# Exploring a minibinder against thiosulfate sulfurtransferase

The target is thiosulfate sulfurtransferase from Adlercreutzia.

Target sequence: MRAYQVVDADYVERERGSMPLVDVRPPLLYDAGHIPTALNVRLDVAAASDDPAETLAELFRSEGIFPEDAVIVYCQSGIHAKIACDYLASVGYTELRLYAGSMNDWVGDPARPVEVSEAVLARAS

Starting binder sequence: MNLDPNLSYKQRLRIVRDEAKEIYKKYGAIAAYIFIEDVFDKEEAEKILKELKKADKKGADAALEFLERKF

Modelled complex:
Amino acid sequence: MRAYQVVDADYVERERGSMPLVDVRPPLLYDAGHIPTALNVRLDVAAASDDPAETLAELFRSEGIFPEDAVIVYCQSGIHAKIACDYLASVGYTELRLYAGSMNDWVGDPARPVEVSEAVLARAS
Amino acid sequence: MNLDPNLSYKQRLRIVRDEAKEIYKKYGAIAAYIFIEDVFDKEEAEKILKELKKADKKGADAALEFLERKF
Repeated sequence: MRAYQVVDADYVERERGSMPLVDVRPPLLYDAGHIPTALNVRLDVAAASDDPAETLAELFRSEGIFPEDAVIVYCQSGIHAKIACDYLASVGYTELRLYAGSMNDWVGDPARPVEVSEAVLARAS
Repeated sequence: MNLDPNLSYKQRLRIVRDEAKEIYKKYGAIAAYIFIEDVFDKEEAEKILKELKKADKKGADAALEFLERKF
């Protein structure tokens, strides 16, 4: 009875256009490079709040991601994404996909695309 | 570190220290721990967090001094 389905990089590459993909890392890391189409929803903010699970769920809902929706969650190493999934499951999310390999795994294959945020691109030009 | 490759190591470390301090001030110790775990390799993060947690037990001033000067 797992709170989430564990998925790999091939799943993420295939499905990221058809379901929400959420990067829970701090903005500094997200802006420097993330999986294309990923939304940034800060676990650090939610984890530091009075009610982490509900706060994270509010942030997911604000991005249009509701408890019955399939959603892929990742971070840098997978550890924080698992924590995020446990929080969301505790408040009713039932279709969570944990990309356990996360960014570390993604960048290990140079063929995988990496998106850089507009603010970082503007500054570099 | 997983940051902009156009920056030198020292520039990236300075950015990381400043961000960790801002996160600690604004959101507290737990948020800063998560940030450090995301930025550094597991072994390096464990070393930094061991010292940061000790400093945080002494109080916010000690934690902020550690973040400013000691990694």

All structures here are computer models, and all effects on binding are predicted from them, not measured.

## Trial 1: D4M and E22R

Suppose we introduce D4M and E22R into the starting binder. What would happen to binding? It would likely improve, and this variant becomes the reference, the design on which we build.

In the binder's N-terminal loop, D4 only grazes target A32 and V120, whereas M4 rests against V120. Methionine plausibly suits that nonpolar spot better than a carboxylate. Binder position 22, in helix 1, has no lasting contact before or after, though binder Y27 gains one with target R42. Either mutation could contribute.

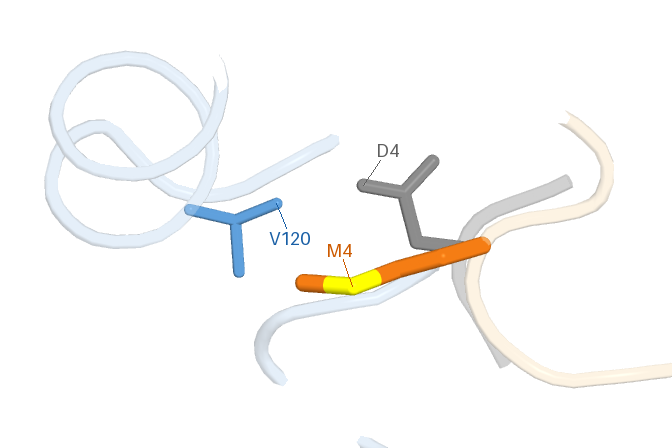
D4M near target V120, with the old side chain gray, the new one orange and the target residue blue. The close-ups each come from a single predicted structure, whose polar contacts are dashed; the description keeps to bonds found in a majority of the models.

## Trial 2: I23M and I30F

Does the I23M, I30F variant retain less affinity than the reference? Yes, far less is predicted.

Binder I23, in helix 1, skims target P26, R42 and D44, while I30, in helix 2, sits against target A47 and A48. The variant cannot be placed reliably, so we have no new contacts to inspect. Perhaps a phenyl ring is too bulky against those alanines.

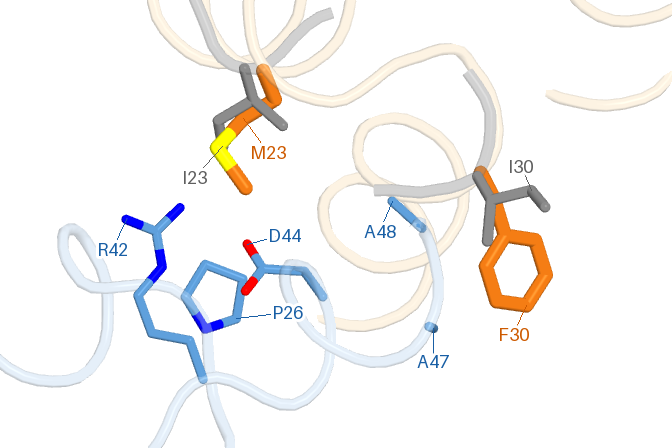
I23M and I30F with target P26, R42, D44, A47 and A48.

## Trial 3: M1I and V39F

Are M1I and V39F bad news for binding? Yes, predicted binding suffers badly.

Binder M1 has no regular partner, but V39, in helix 2, leans on target L29. No convincing complex emerges for the variant. Crowding by the larger phenylalanine is a reasonable guess.

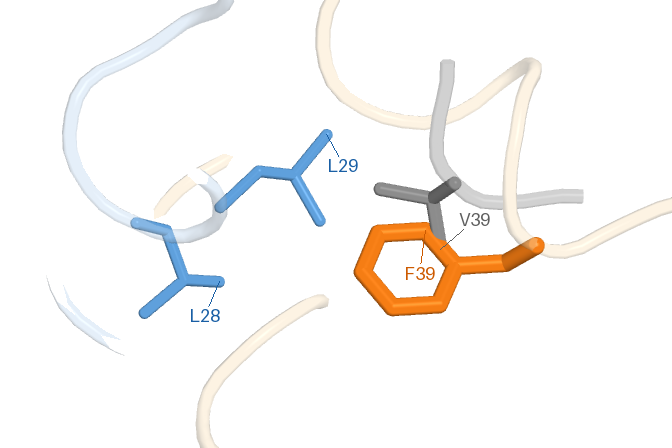
V39F, overlaid on the reference pose, with target L28 and L29.

## Trial 4: L3V and V39A

What if we introduce L3V and V39A? Binding would likely strengthen, and both mutations join the reference.

Binder V3 touches target L28 and L29 just as L3 does, while shortening V39 to alanine leaves only a glancing contact with L29. The contacts alone do not explain the gain. Smaller side chains may let the binder settle more comfortably around these leucines.

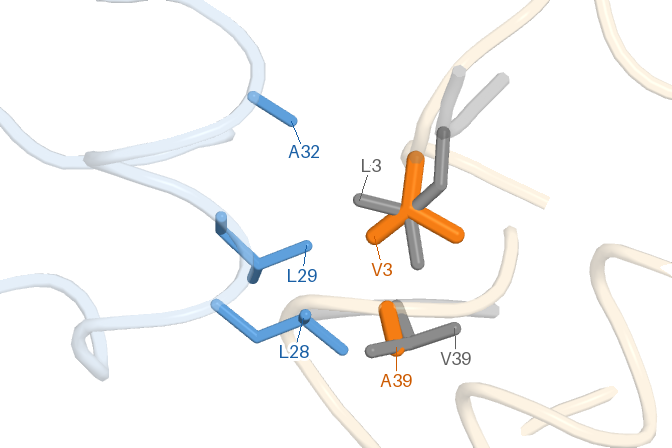
L3V and V39A with target L28, L29 and A32.

## Trial 5: V3L and A20S

Does a variant with V3L and A20S hold less affinity than the reference? Yes, its computed affinity is lower.

With leucine restored, binder position 3 loses its hold on target L28 and L29. Position 20, in helix 1, has no consistent contact as alanine or serine. That points toward the loop, although serine, a poorer helix former, could also cost something.

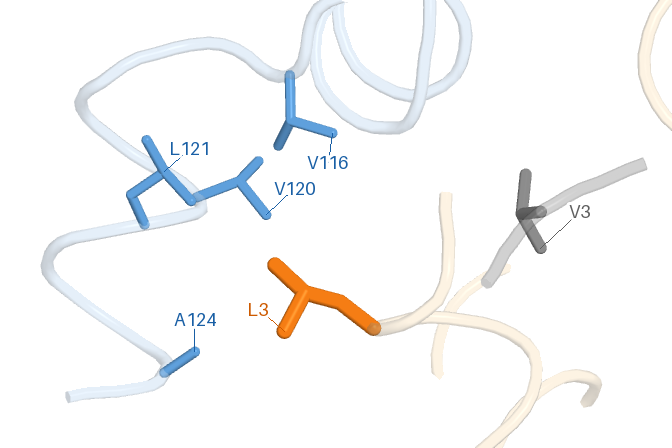
V3L, with the old binder overlaid on the variant's pose, and target V116, V120, L121 and A124.

## Trial 6: S8P and E44T

Do S8P and E44T spell trouble? No, predicted binding is about the same, and the reference stays.

Binder position 8 lies in a loop and position 44 in helix 3. Neither engages the target steadily before or after, which fits the neutral result.

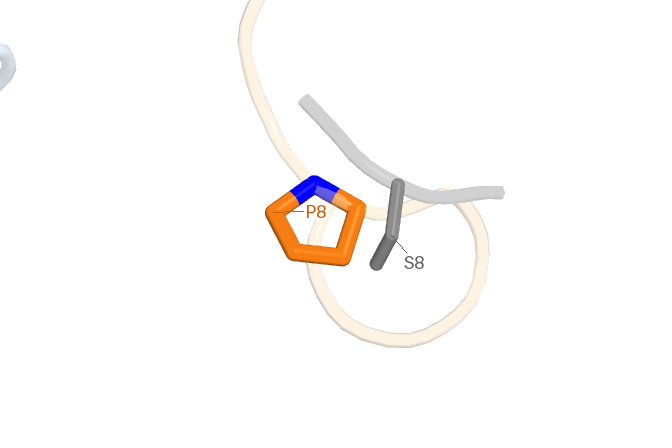
S8P, with no target residue near enough to draw.

## Trial 7: V3I and I23F

Imagine making V3I and I23F. How would binding respond? It would probably weaken sharply.

In the reference, binder V3 meets target L28 and L29, and I23 lies at the fringe of target P26, R42 and D44. Both side chains grow, and the model finds no dependable arrangement. This is another large loss involving I23, so its light contact may understate its importance.

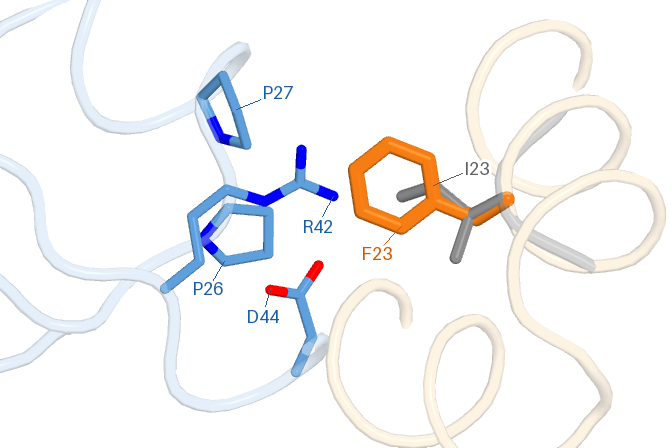
I23F with target P26, P27, R42 and D44.

## Trial 8: E19L and I34V

Is affinity lower with E19L and I34V? Yes, it is predicted to be much lower.

Binder E19, in helix 1, lies against target L28, and I34, in helix 2, against target D44 and H80. Leucine might seem a natural partner for L28, yet the variant has no trustworthy placement. Losing the glutamate, trimming I34, or both could be responsible.

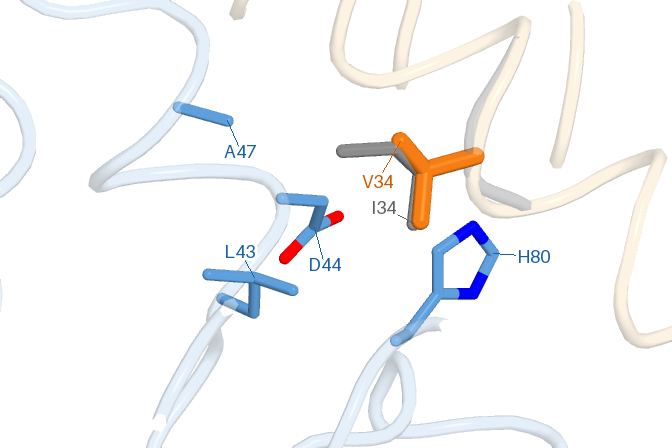
I34V, overlaid on the reference pose, with target L43, D44, A47 and H80.

## Trial 9: E19A and E37K

Do E19A and E37K hurt binding? Yes, severely, according to the prediction.

Alanine removes most of the binder side chain that meets target L28. In helix 2, binder E37 presses against target H80 and hydrogen-bonds to it, and lysine reverses its charge. Both changes could plausibly do harm, but the modelled complex is too uncertain to separate them.

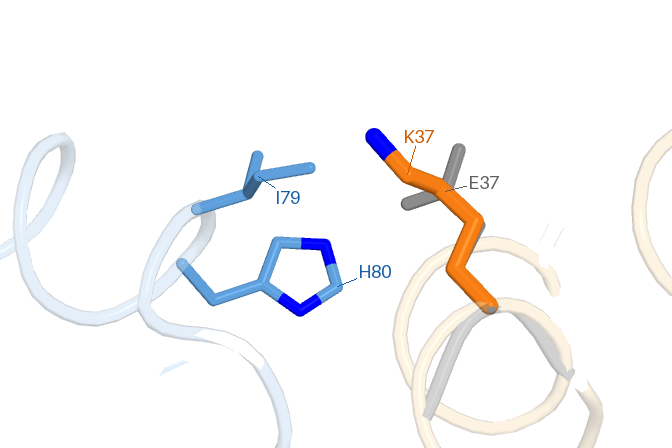
E37K, overlaid on the reference pose, with target I79 and H80.

## Trial 10: F35M and E37F

Suppose helix 2 receives F35M and E37F. What happens to binding? Probably very little, so the reference is kept.

Binder M35 keeps the contacts of F35 with target P26 and L28 and adds L29. Binder F37 gives up the hydrogen bond to target H80 but lies against both H80 and I79. Elsewhere, binder Y27 loses target R42, and binder D38 loses target P26. New nonpolar packing may roughly offset these losses.

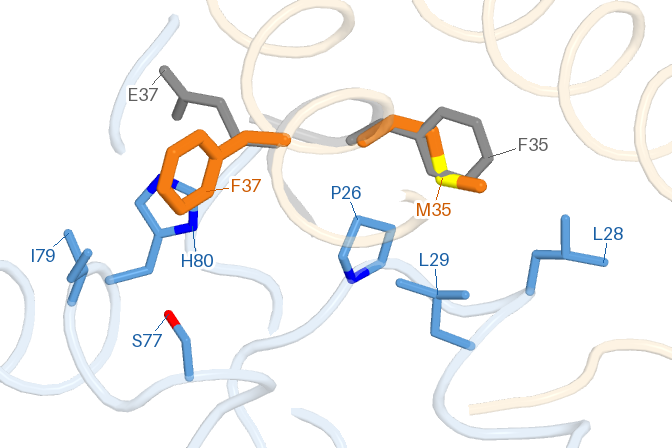
F35M and E37F with target P26, L28, L29, S77, I79 and H80.

## Trial 11: N2D and I23H

Does the N2D, I23H variant keep less affinity than the reference? Yes, computed affinity falls steeply.

Binder N2, which touches target Q76, becomes charged, and I23 becomes a polar ring. No reliable binding mode results. Methionine, phenylalanine and histidine at 23 have each accompanied a large loss, suggesting that isoleucine's branched shape matters, though each came with a second mutation.

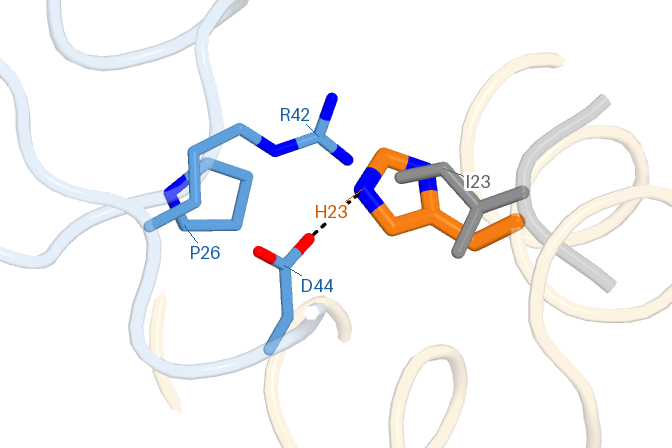
I23H with target P26, R42 and D44.

## Trial 12: V3L and A39G

Are V3L and A39G bad news? Yes, binding is expected to weaken.

Unlike V3, binder L3 reaches target L29 without L28. Binder G39 brushes L29 as alanine does, but glycine may loosen the helix. Both returns to leucine have now fared worse, which supports valine at 3 without isolating its effect.

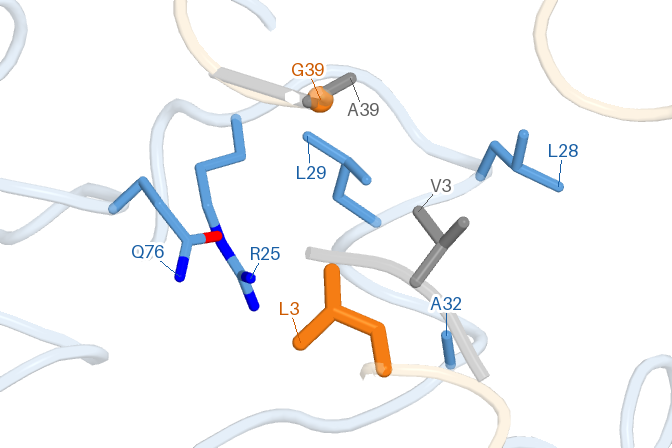
V3L and A39G with target R25, L28, L29, A32 and Q76.

## Trial 13: N2I and E37K

If we introduce N2I and E37K, where does binding go? Probably down.

Binder position 2 trades target Q76 for L28, L29 and A32, and binder F35 gains L29. Binder K37 still touches target H80 but lacks the hydrogen bond. Extra nonpolar contact, then, guarantees nothing. Since a complex can still be modelled with K37, E19A may have contributed to the larger loss in trial 9.

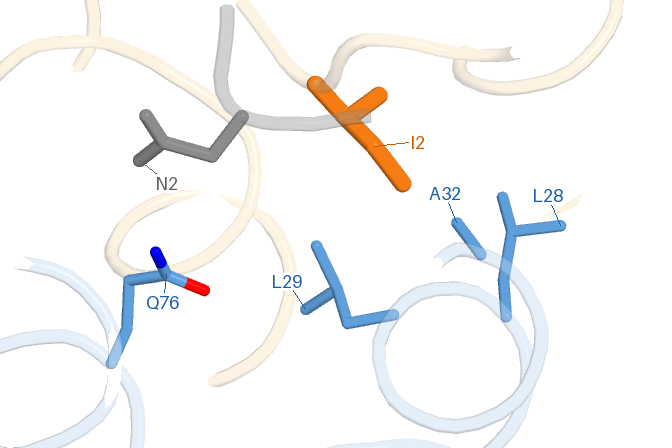
N2I with target L28, L29, A32 and Q76.

## Trial 14: E19D and A39P

Does the binder retain less affinity with E19D and A39P? Yes, far less in the prediction.

It adopts a different pose. Binder D19 loses the contact that E19 makes with target L28, and position 39 leaves target L29 to graze S77 and N104. Proline may distort helix 2, while aspartate keeps the charge of E19 but may lack its reach.

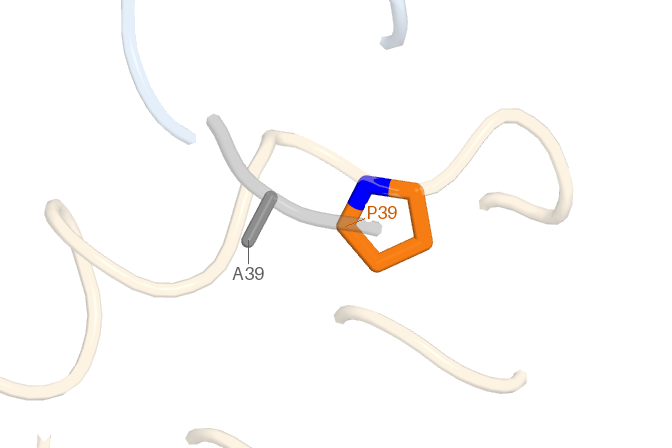
A39P, with the old binder overlaid on the variant's pose and no target residue near enough to draw.

## Trial 15: N2T and E19I

Do N2T and E19I set binding back? Yes, the predicted loss is large.

Binder N2 and E19 meet target Q76 and L28 respectively, and the variant's position is too uncertain to say what replaces those contacts. Leucine, alanine, aspartate and isoleucine at 19 all appear in much poorer variants. Glutamate's combination of length and charge may matter, although it is never changed alone.

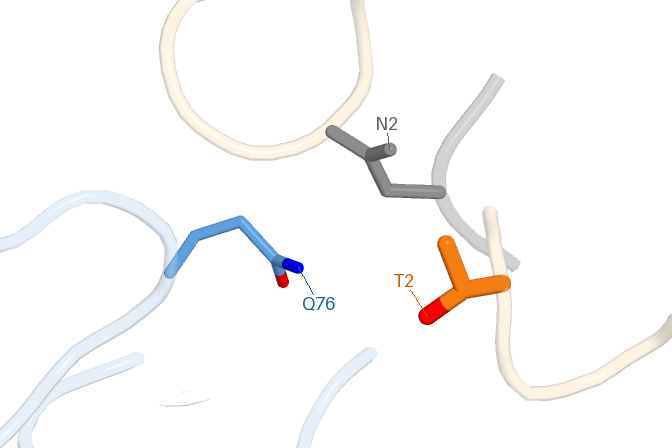
N2T, overlaid on the reference pose, with target Q76.

## Trial 16: N2H and M4Y

Suppose the binder's loop takes N2H and M4Y. What would binding do? It would probably stay about level, and the reference stands.

Binder H2 touches target Q76 as asparagine does. Binder Y4 keeps methionine's contact with target V120 and adds L28. The loop seems to have room for these rings without profiting from them.

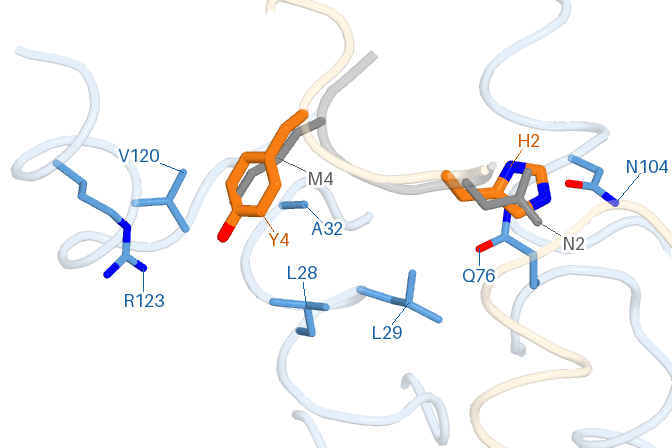
M4Y and N2H with target residues including L28, Q76 and V120.

## What does this target want from a binder?

The best design comes from trial 4. It carries L3V, D4M, E22R and V39A, has a confidently modelled interface, and is predicted to bind far better than the start.

Final sequence: MNVMPNLSYKQRLRIVRDEAKRIYKKYGAIAAYIFIEDAFDKEEAEKILKELKKADKKGADAALEFLERKF

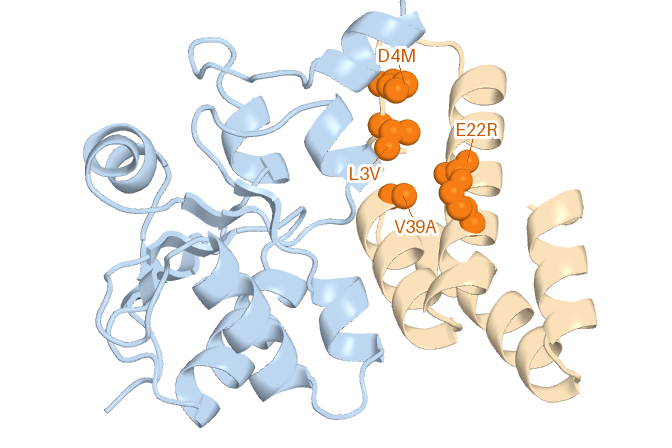
The whole final complex, with the target pale blue, the binder pale orange and side chains that differ from the start as orange spheres.

The predictions favor a close fit around target P26, L28 and L29, supplied by binder V3, I15, E19, F35 and D38. Along binder helix 2, nonpolar I30, A31 and I34 cover target A47, A48, D44 and H80, while acidic E37 and D38 hydrogen-bond to H80. Binder Y27 lies against target R42 and V45, N2 against Q76, and M4 against V120.

On the binder, they favor valine at 3, a sizeable uncharged residue at 4 and alanine at 39, with E19 and I23 retained. H2 with Y4 is tolerated, as is M35 with F37. They disfavor replacing E19 or I23, enlarging V3 or I30, shortening I34, placing lysine at 37, and putting phenylalanine, glycine or proline at 39. Because the mutations come in pairs, each preference for a single position remains an inference.